# Reshaping a minibinder for SlyA, one variant at a time

The starting design is a four-helix minibinder of 84 residues that lays its last helix against SlyA, a transcriptional regulator from Yersinia pestis. Every structure and effect on binding here is computed rather than measured.

Target: MESTLGSDLARLVRVWRALIDPRLKPLELTQTHWVTLYNINRLPPEQSQIQLAKAIGIEQPSLVRTLDQLEEKGLITRHTCANDRRAKRIKLTEQSSPIIEQVDGVICSTRKEILGGISSDEIAVLSGLIDKLEKNIIQLQTK

Starting binder: SFSLKQLQGLYRQVFEYLESLLKQGYTAGEAKKLAAEFIDDDDDLDNLKDAAETSLREGDSEALRNFFESKALSDYIFLKQMLG

Computed backbone of the complex, before any changes:
């Protein structure tokens, strides 16, 4: 396949995740596991499954499979909310705290390593371009 | 749509390629094996295989297309999170 901006960005994400993955394998977490835990932790508490799937950018059936596995590991619970009885709310368990700290720590330290030698101005330009792309997508979705 | 189509270009090309092979009689397992060049995570590859199986069973490409559209979006969101 020919190199394009889209393919270069996809490759960057792939190699970024590939650097994180082996650092989290000792915790028995797959990529979908640690991506999901990272997002549960950074978002406001008690997100619904719909809200979490949207925040990650994945389909609900894929998220449900991951949540089942995380619940089996004792890392989350799901509860019916009085305000929305059709959707369950997701909580991190107390026993997940050391695992969450390691996931966040590995992601943050790996980000620091990857961005080493890149100026804050350069990062701001790249982040701004991504924001412009997102705004364009949102505008197209509303038409 | 210019920037989204650019970011999704690889995954759309992969989708169209795999869709063509499935119509030629390739299995979902063969599609998974070919997609492993672009997707490292075993859970994602299993989800792709499931989507390919669903598409074969239902006689359309919707499940497979939705997988790659989601993959492109999740990659975009991940990059935004890492840079923000």
């Amino acid at each position: 396949m020919e190199s394009t901006l889209g393919s270069d960005l996809a490759r960057l994400v792939r190699v970024w995740r590939a650097l994180i993955d082996p650092r989290l394998k000792p915790l028995e977490l797959t990529q979908t596991h640690w991506v999901t835990l990272y997002n549960i932790n950074r978002l406001p508490p008690e997100q619904s499954q719909i809200q979490l799937a949207k925040a990650i950018g994945i389909e609900q059936p894929s998220l449900v499979r991951t949540l089942d596995q995380l619940e089996e590991k004792g890392l989350i619970t799901r509860h019916t909310c009085a305000n929305d009885r059709r959707a369950k709310r997701i909580k991190l368990t107390e026993q997940s705290s050391p695992i969450i700290e390691q996931v966040d720590g590995v992601i943050c330290s790996t980000r620091k390593e990857i961005l080493g030698g890149i100026s804050s101005d350069e990062i701001a330009v790249l982040s701004g371009l991504i924001d412009k792309l997102e705004k364009n997508i949102i505008q197209l979705q509303t038409k | 749509s210019f920037s989204l189509k650019q970011l999704q270009g690889l995954y759309r090309q992969v989708f169209e390629y795999l869709e063509s092979l499935l119509k030629q009689g390739y299995t979902a397992g063969e599609a998974k094996k070919l997609a492993a060049e672009f997707i490292d995570d075993d859970d994602d590859l299993d989800n792709l295989k499931d989507a390919a199986e669903t598409s074969l069973r239902e006689g359309d490409s919707e499940a497979l297309r939705n997988f790659f559209e989601s993959k492109a979006l999740s990659d975009y969101i991940f990059l935004k999170q890492m840079l923000g």

On binder helix 4, Phe78, Leu79, Met82 and Leu83 gather around SlyA's Trp16. Helix 3 and the loop before it meet polar target residues, including Arg14, Thr32 and Arg65, while helix 1 rests against both terminal regions of SlyA.

## Variant 1

Binder Asp43, on helix 3, hydrogen-bonds to SlyA's Thr30 and Thr32. How does asparagine in its place affect recognition of the target?

Result: Predicted recognition is essentially the same, so the starting design remains the incumbent, our best so far.

Asn43 keeps both bonds and adds one to target Gln69, suggesting that this site needs no negative charge.

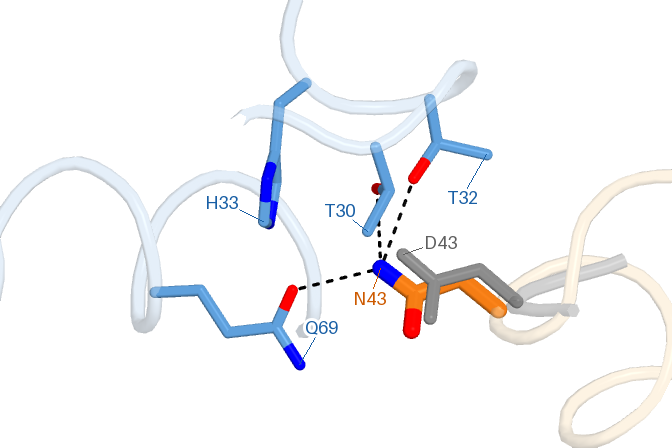
Asparagine (orange) in place of Asp43 (gray), with target Thr30, Thr32, His33 and Gln69 in blue. The close-ups each come from a single predicted structure, whose polar contacts are dashed; only those that persist from model to model count as bonds in the text.

## Variant 2

Binder Leu4 lies against SlyA's Ile137, Asn47 meets target Ser62 and Arg65, and Asn66 grazes target Glu59. Is phenylalanine in place of Leu4, with aspartate in place of both asparagines, an improvement?

Result: No, the prediction is probably a step backward.

Phe4 shifts to target Asn136 and Leu140, and Asp47 forms a salt bridge with target Arg65. Binder Asp43 loses its bond to target Thr30, but no single change can be blamed.

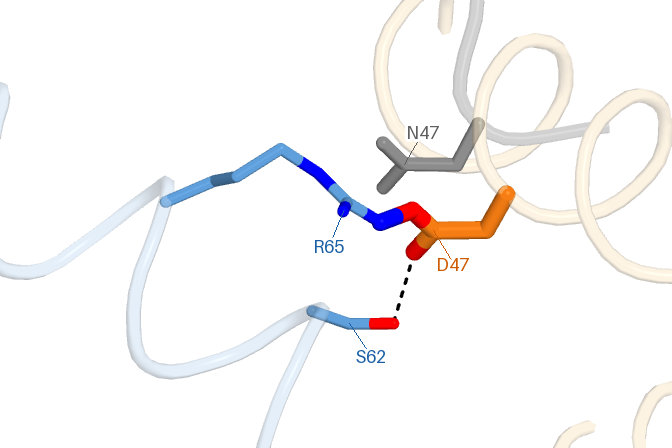
Aspartate in place of Asn47, with target Ser62 and Arg65.

## Variant 3

Binder Phe67, on helix 4, only brushes SlyA's Glu59. Does tyrosine in its place give the target a stronger partner?

Result: Yes, a stronger predicted partner, which becomes the incumbent.

Tyr67 is just as peripheral, so its own contacts do not explain the gain. Elsewhere, binder Phe2 settles against target Glu134 and Ile137.

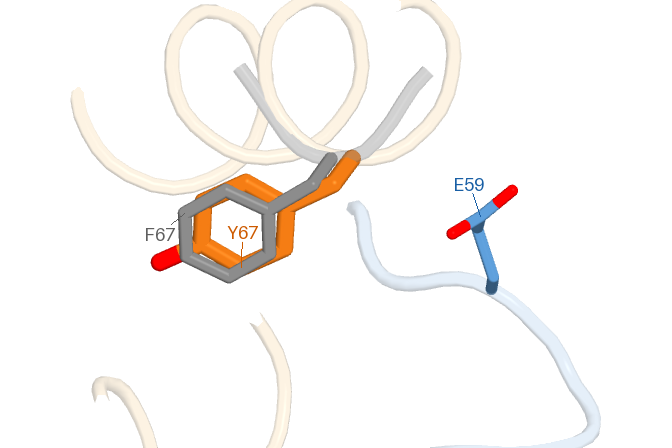
Tyrosine in place of Phe67, with target Glu59.

## Variant 4

Binder Glu37, on helix 2, scarcely reaches SlyA's Arg14, and Tyr67 skims target Glu59. Is lysine in place of Glu37, with phenylalanine in place of Tyr67, neutral for binding?

Result: No, it is predicted to be detrimental.

Both positions stay marginal, and binder Phe2 leaves target Glu134 and Ile137. Undoing the previous gain may account for the loss, though the lysine could contribute.

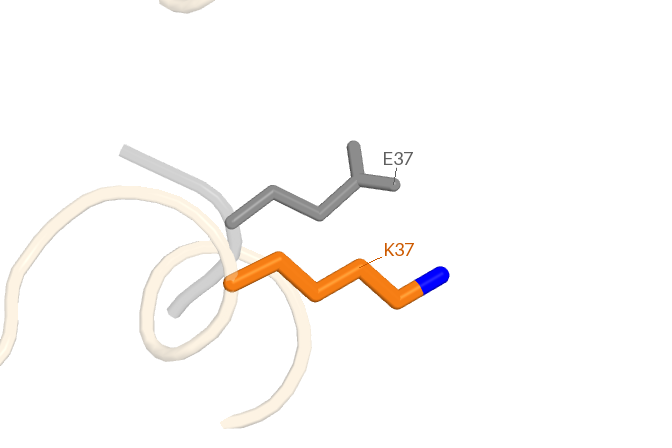
Lysine in place of Glu37, with no target residue near enough to draw.

## Variant 5

Binder Gln6 touches SlyA's Leu5, Asn66 borders target Glu59, and Asp75 contacts target Val13 and pairs with target Arg17. What happens to recognition with asparagine in place of Gln6, glutamate in place of Asn66 and lysine in place of Asp75?

Result: Modelled recognition suffers badly.

Asn6 bonds to target Glu2, Glu66 stays peripheral, and Lys75 lies against target Ala10 and Val13 with no salt bridge. Putting a positive charge near SlyA's Arg17 is a plausible cause, though it is not tested alone.

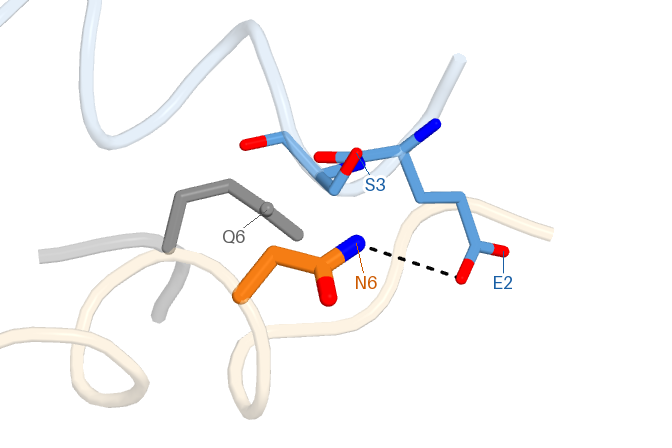
Asparagine in place of Gln6, with target Glu2 and Ser3 and the old binder laid onto the new pose.

## Variant 6

Binder Glu37 and Asp44 make only glancing contact with SlyA's Arg14 and Thr32, respectively. Does lysine in place of Glu37, with glutamate in place of Asp44, improve on the incumbent?

Result: No, it is a computed step backward.

Glu44 reaches a salt bridge with target Arg17, while Lys37 stays at the fringe of target Arg14. Like charges there, or binder Phe2 losing its hold, may outweigh the new bridge.

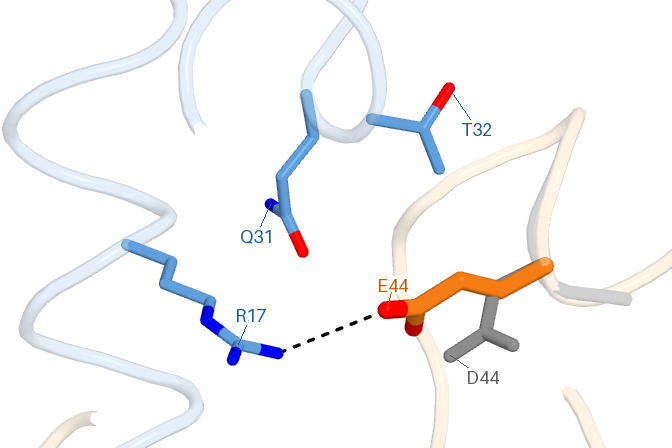
Glutamate in place of Asp44, with target Arg17, Gln31 and Thr32.

## Variant 7

Binder Leu10, on helix 1, rests on SlyA's Gly6 and Ser7, while Glu37 and Tyr67 remain at the rim. Do tyrosine in place of Leu10, lysine in place of Glu37 and phenylalanine in place of Tyr67 make a stronger partner?

Result: Yes, a far stronger one in the prediction, and all three changes pass into the new incumbent.

Tyr10 covers target Gly6, Ser7 and now Ala10. The backbone of Lys37 bonds to target Arg14, and Phe67 stays peripheral. Variant 4 made the other two changes without success, so the tyrosine makes the difference. Its broad ring probably suits the shallow surface left by these small target residues.

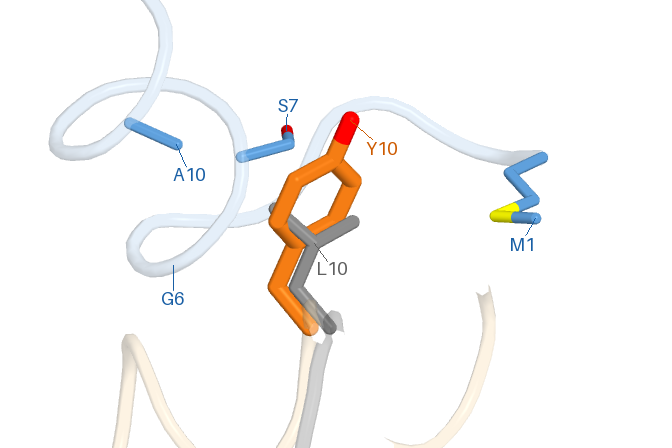
Tyrosine in place of Leu10, with target Met1, Gly6, Ser7 and Ala10.

## Variant 8

Binder Asp43 bonds to SlyA's Thr30 and Thr32, and Ile77, on helix 4, sits against target Ala55. Is glycine in place of Asp43, with lysine in place of Ile77, neutral?

Result: No, it harms predicted binding.

Lys77 bonds to the backbone of target Lys54 and touches target Gly57. Gly43 forfeits both threonine bonds and may also loosen its helix, although either change could be responsible.

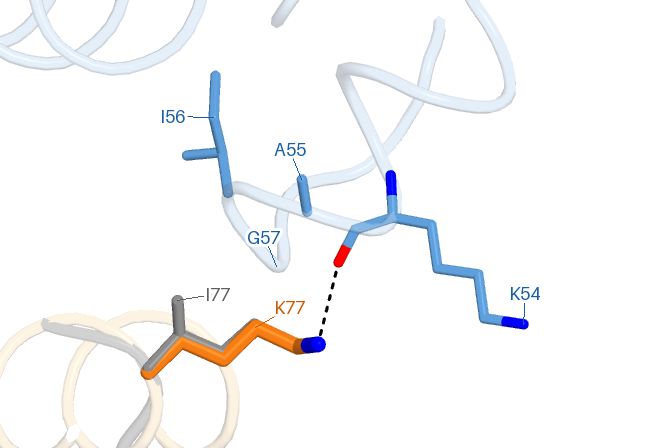
Lysine in place of Ile77, with target Lys54, Ala55, Ile56 and Gly57.

## Variant 9

Binder loop residues Ile39 and Gly84 graze SlyA's Arg14 and Arg111, respectively, and Ile77 meets target Ala55. How does recognition respond to alanine in place of Ile39, lysine in place of Ile77 and serine in place of Gly84?

Result: Recognition is expected to suffer.

Ala39 remains marginal, Lys77 lies along target Ala55 and Ile56, and the backbone of Ser84 bonds to target Arg111. Lysine at 77 is common to this loss and the previous one, hinting that this nonpolar patch prefers isoleucine.

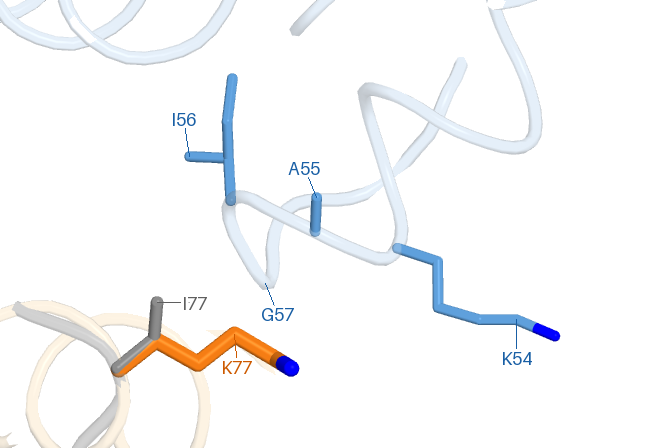
Lysine in place of Ile77, beside the target stretch from Lys54 to Gly57.

## Variant 10

Binder Phe2 nestles among SlyA's Leu5, Ile130, Leu133, Glu134 and Ile137. Tyr10 covers the patch around target Ser7, and Phe38 touches target Met1. Are methionine in place of Phe2, serine in place of Tyr10 and tryptophan in place of Phe38 an improvement?

Result: No, they are a large predicted step backward.

Met2 finds no lasting contact, and Ser10 and Trp38 hardly reach SlyA. Binder Gln6 and Leu7 also lose contacts, suggesting that helix 1 loosens without these two aromatic rings.

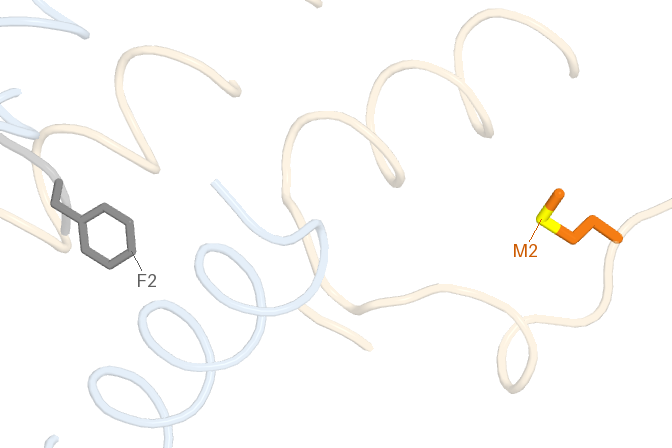
Methionine in place of Phe2, with the old binder laid onto the new pose and no target residue near enough to draw.

## Variant 11

Binder Ala36, on helix 2, hydrogen-bonds through its backbone to SlyA's Arg14. Does threonine in its place make a stronger partner?

Result: No, the modelled partner is about equivalent, and the incumbent stays.

Thr36 keeps the bond, presumably because a backbone interaction depends little on the side chain.

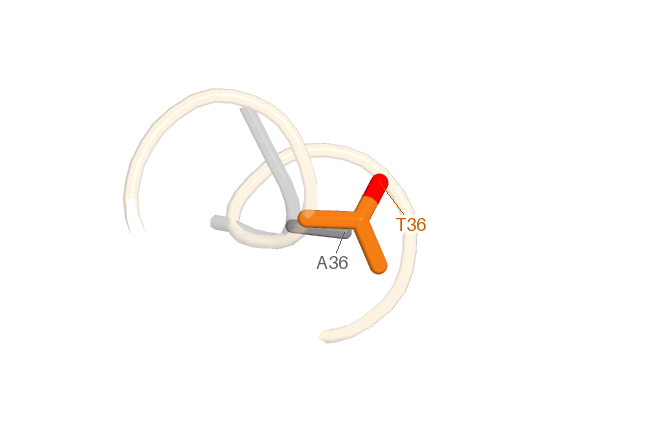
Threonine in place of Ala36, with no target residue close enough to show.

## Variant 12

Binder Ser3 skims SlyA's Leu9 and Ile130, Val14 has no consistent target contact, and Ile39 brushes target Arg14. Are methionine in place of Ser3, tyrosine in place of Val14 and glutamine in place of Ile39 neutral?

Result: No, they are computed to be highly detrimental.

The binder can no longer be placed reliably on SlyA, so there are no contacts to interpret. The changes might disturb the binder's own packing.

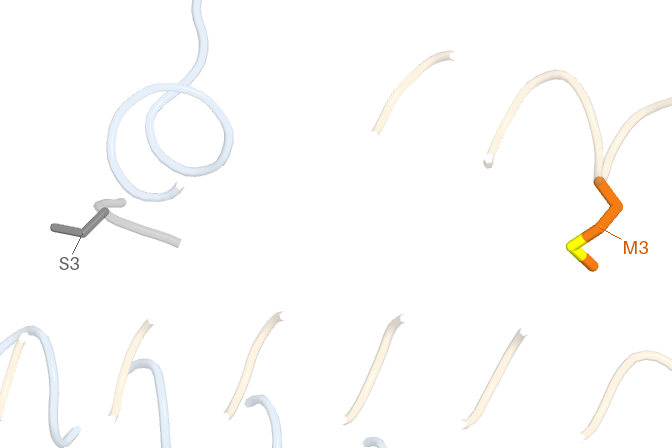
Methionine in place of Ser3, with the old binder laid onto the new pose and no target residue in drawing range.

## Variant 13

At the start of binder helix 3, Asp42 has no stable target contact and Asp44 just reaches SlyA's Thr32. How do proline in place of Asp42 and glutamate in place of Asp44 affect recognition?

Result: Predicted recognition improves slightly, making this the incumbent.

The longer Glu44 forms a salt bridge with target Arg17. Pro42 stays clear of SlyA but may steady the helix's first turn. The same bridge appeared in the unsuccessful variant 6, so it is no guarantee of a gain.

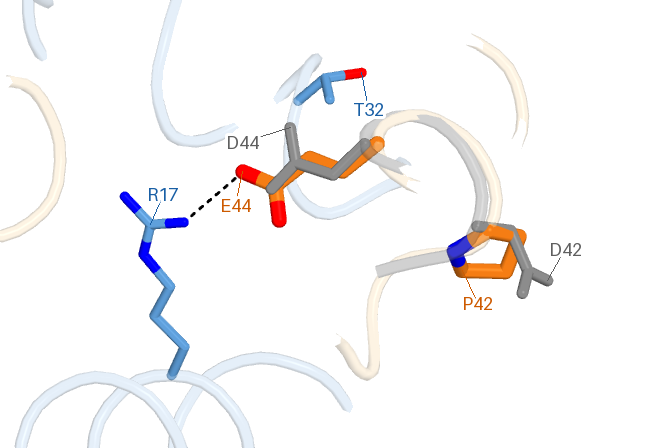
Glutamate in place of Asp44 and proline in place of Asp42, with target Arg17 and Thr32.

## Variant 14

Binder Phe2 now contacts SlyA's Leu5, Leu133 and Ile137, while Asn47 bonds to target Ser62 and Arg65. Is methionine in place of Phe2, with glutamine in place of Asn47, an improvement?

Result: No, it is a modelled step backward.

Met2 retains only target Leu133, and Gln47 touches target Ser62 but makes neither bond. Both losses could contribute.

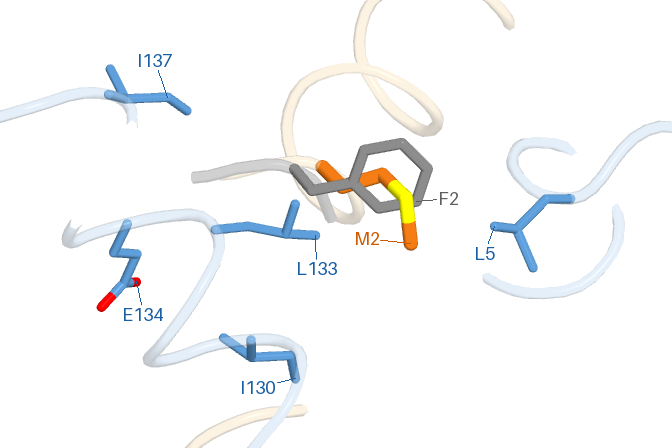
Methionine in place of Phe2, with target Leu5, Ile130, Leu133, Glu134 and Ile137.

## Variant 15

Binder Asn47 holds SlyA's Ser62 and Arg65, and Leu73, on helix 4, leans on target Gly57. Do aspartate in place of Asn47 and glutamate in place of Leu73 make a stronger partner?

Result: No, a roughly equivalent one by prediction, so neither change is kept.

Glu73 still meets target Gly57. Asp47 bonds to target Ser62 and pairs with target Arg65, but binder Asp50 loses its bridge to that arginine, perhaps making this an even trade.

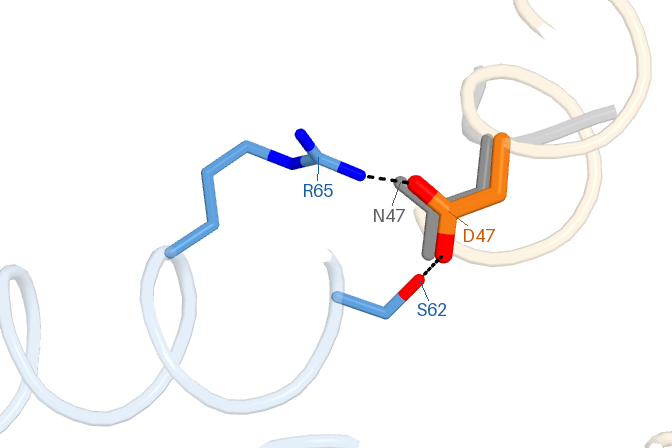
Aspartate in place of Asn47, beside target Ser62 and Arg65.

## What SlyA wants from a binder

The best design is variant 13, predicted to bind far better than the start, with a confidently modelled interface. It carries Tyr10, Lys37, Pro42 and Glu44, and position 67 is back to phenylalanine.

Final binder: SFSLKQLQGYYRQVFEYLESLLKQGYTAGEAKKLAAKFIDDPDELDNLKDAAETSLREGDSEALRNFFESKALSDYIFLKQMLG

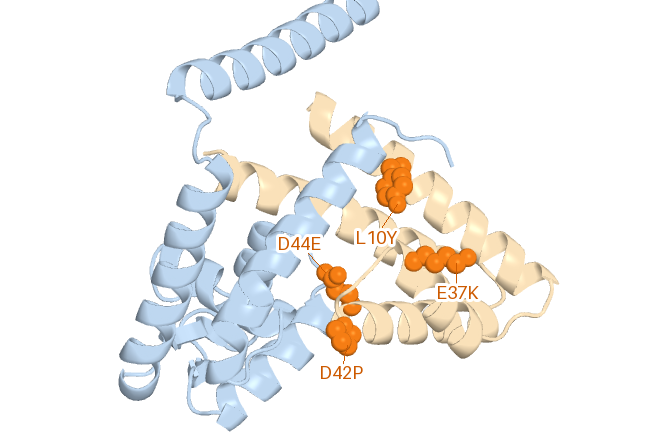
The final complex, with SlyA pale blue, the binder pale orange and side chains that differ from the start as orange spheres.

The predictions favor aromatic rings on binder helix 1. Tyrosine at 10, over SlyA's Gly6, Ser7 and Ala10, has the clearest support. Phenylalanine at 2 seems to suit the hydrophobic patch around target Leu133, though it was only replaced alongside other changes. Binder Phe78, Leu79, Met82 and Leu83 form the nonpolar center of the interface around target Val13 and Trp16, but were never varied.

Along helix 3, the favored designs offer a hydrogen-bonding aspartate or asparagine at 43 for SlyA's threonines and at 47 for its Ser62 and Arg65. They keep acids near the target's Arg14 and Arg17, at binder positions 40 and 75, with a small predicted benefit from Glu44 together with Pro42.

The predictions argue against lysine at binder positions 75 or 77, glycine at 43, serine at 10 and methionine at 2, although each warning comes from combined changes. Even positions with little target contact deserve care, since changing 3, 14 and 39 together left no dependable complex.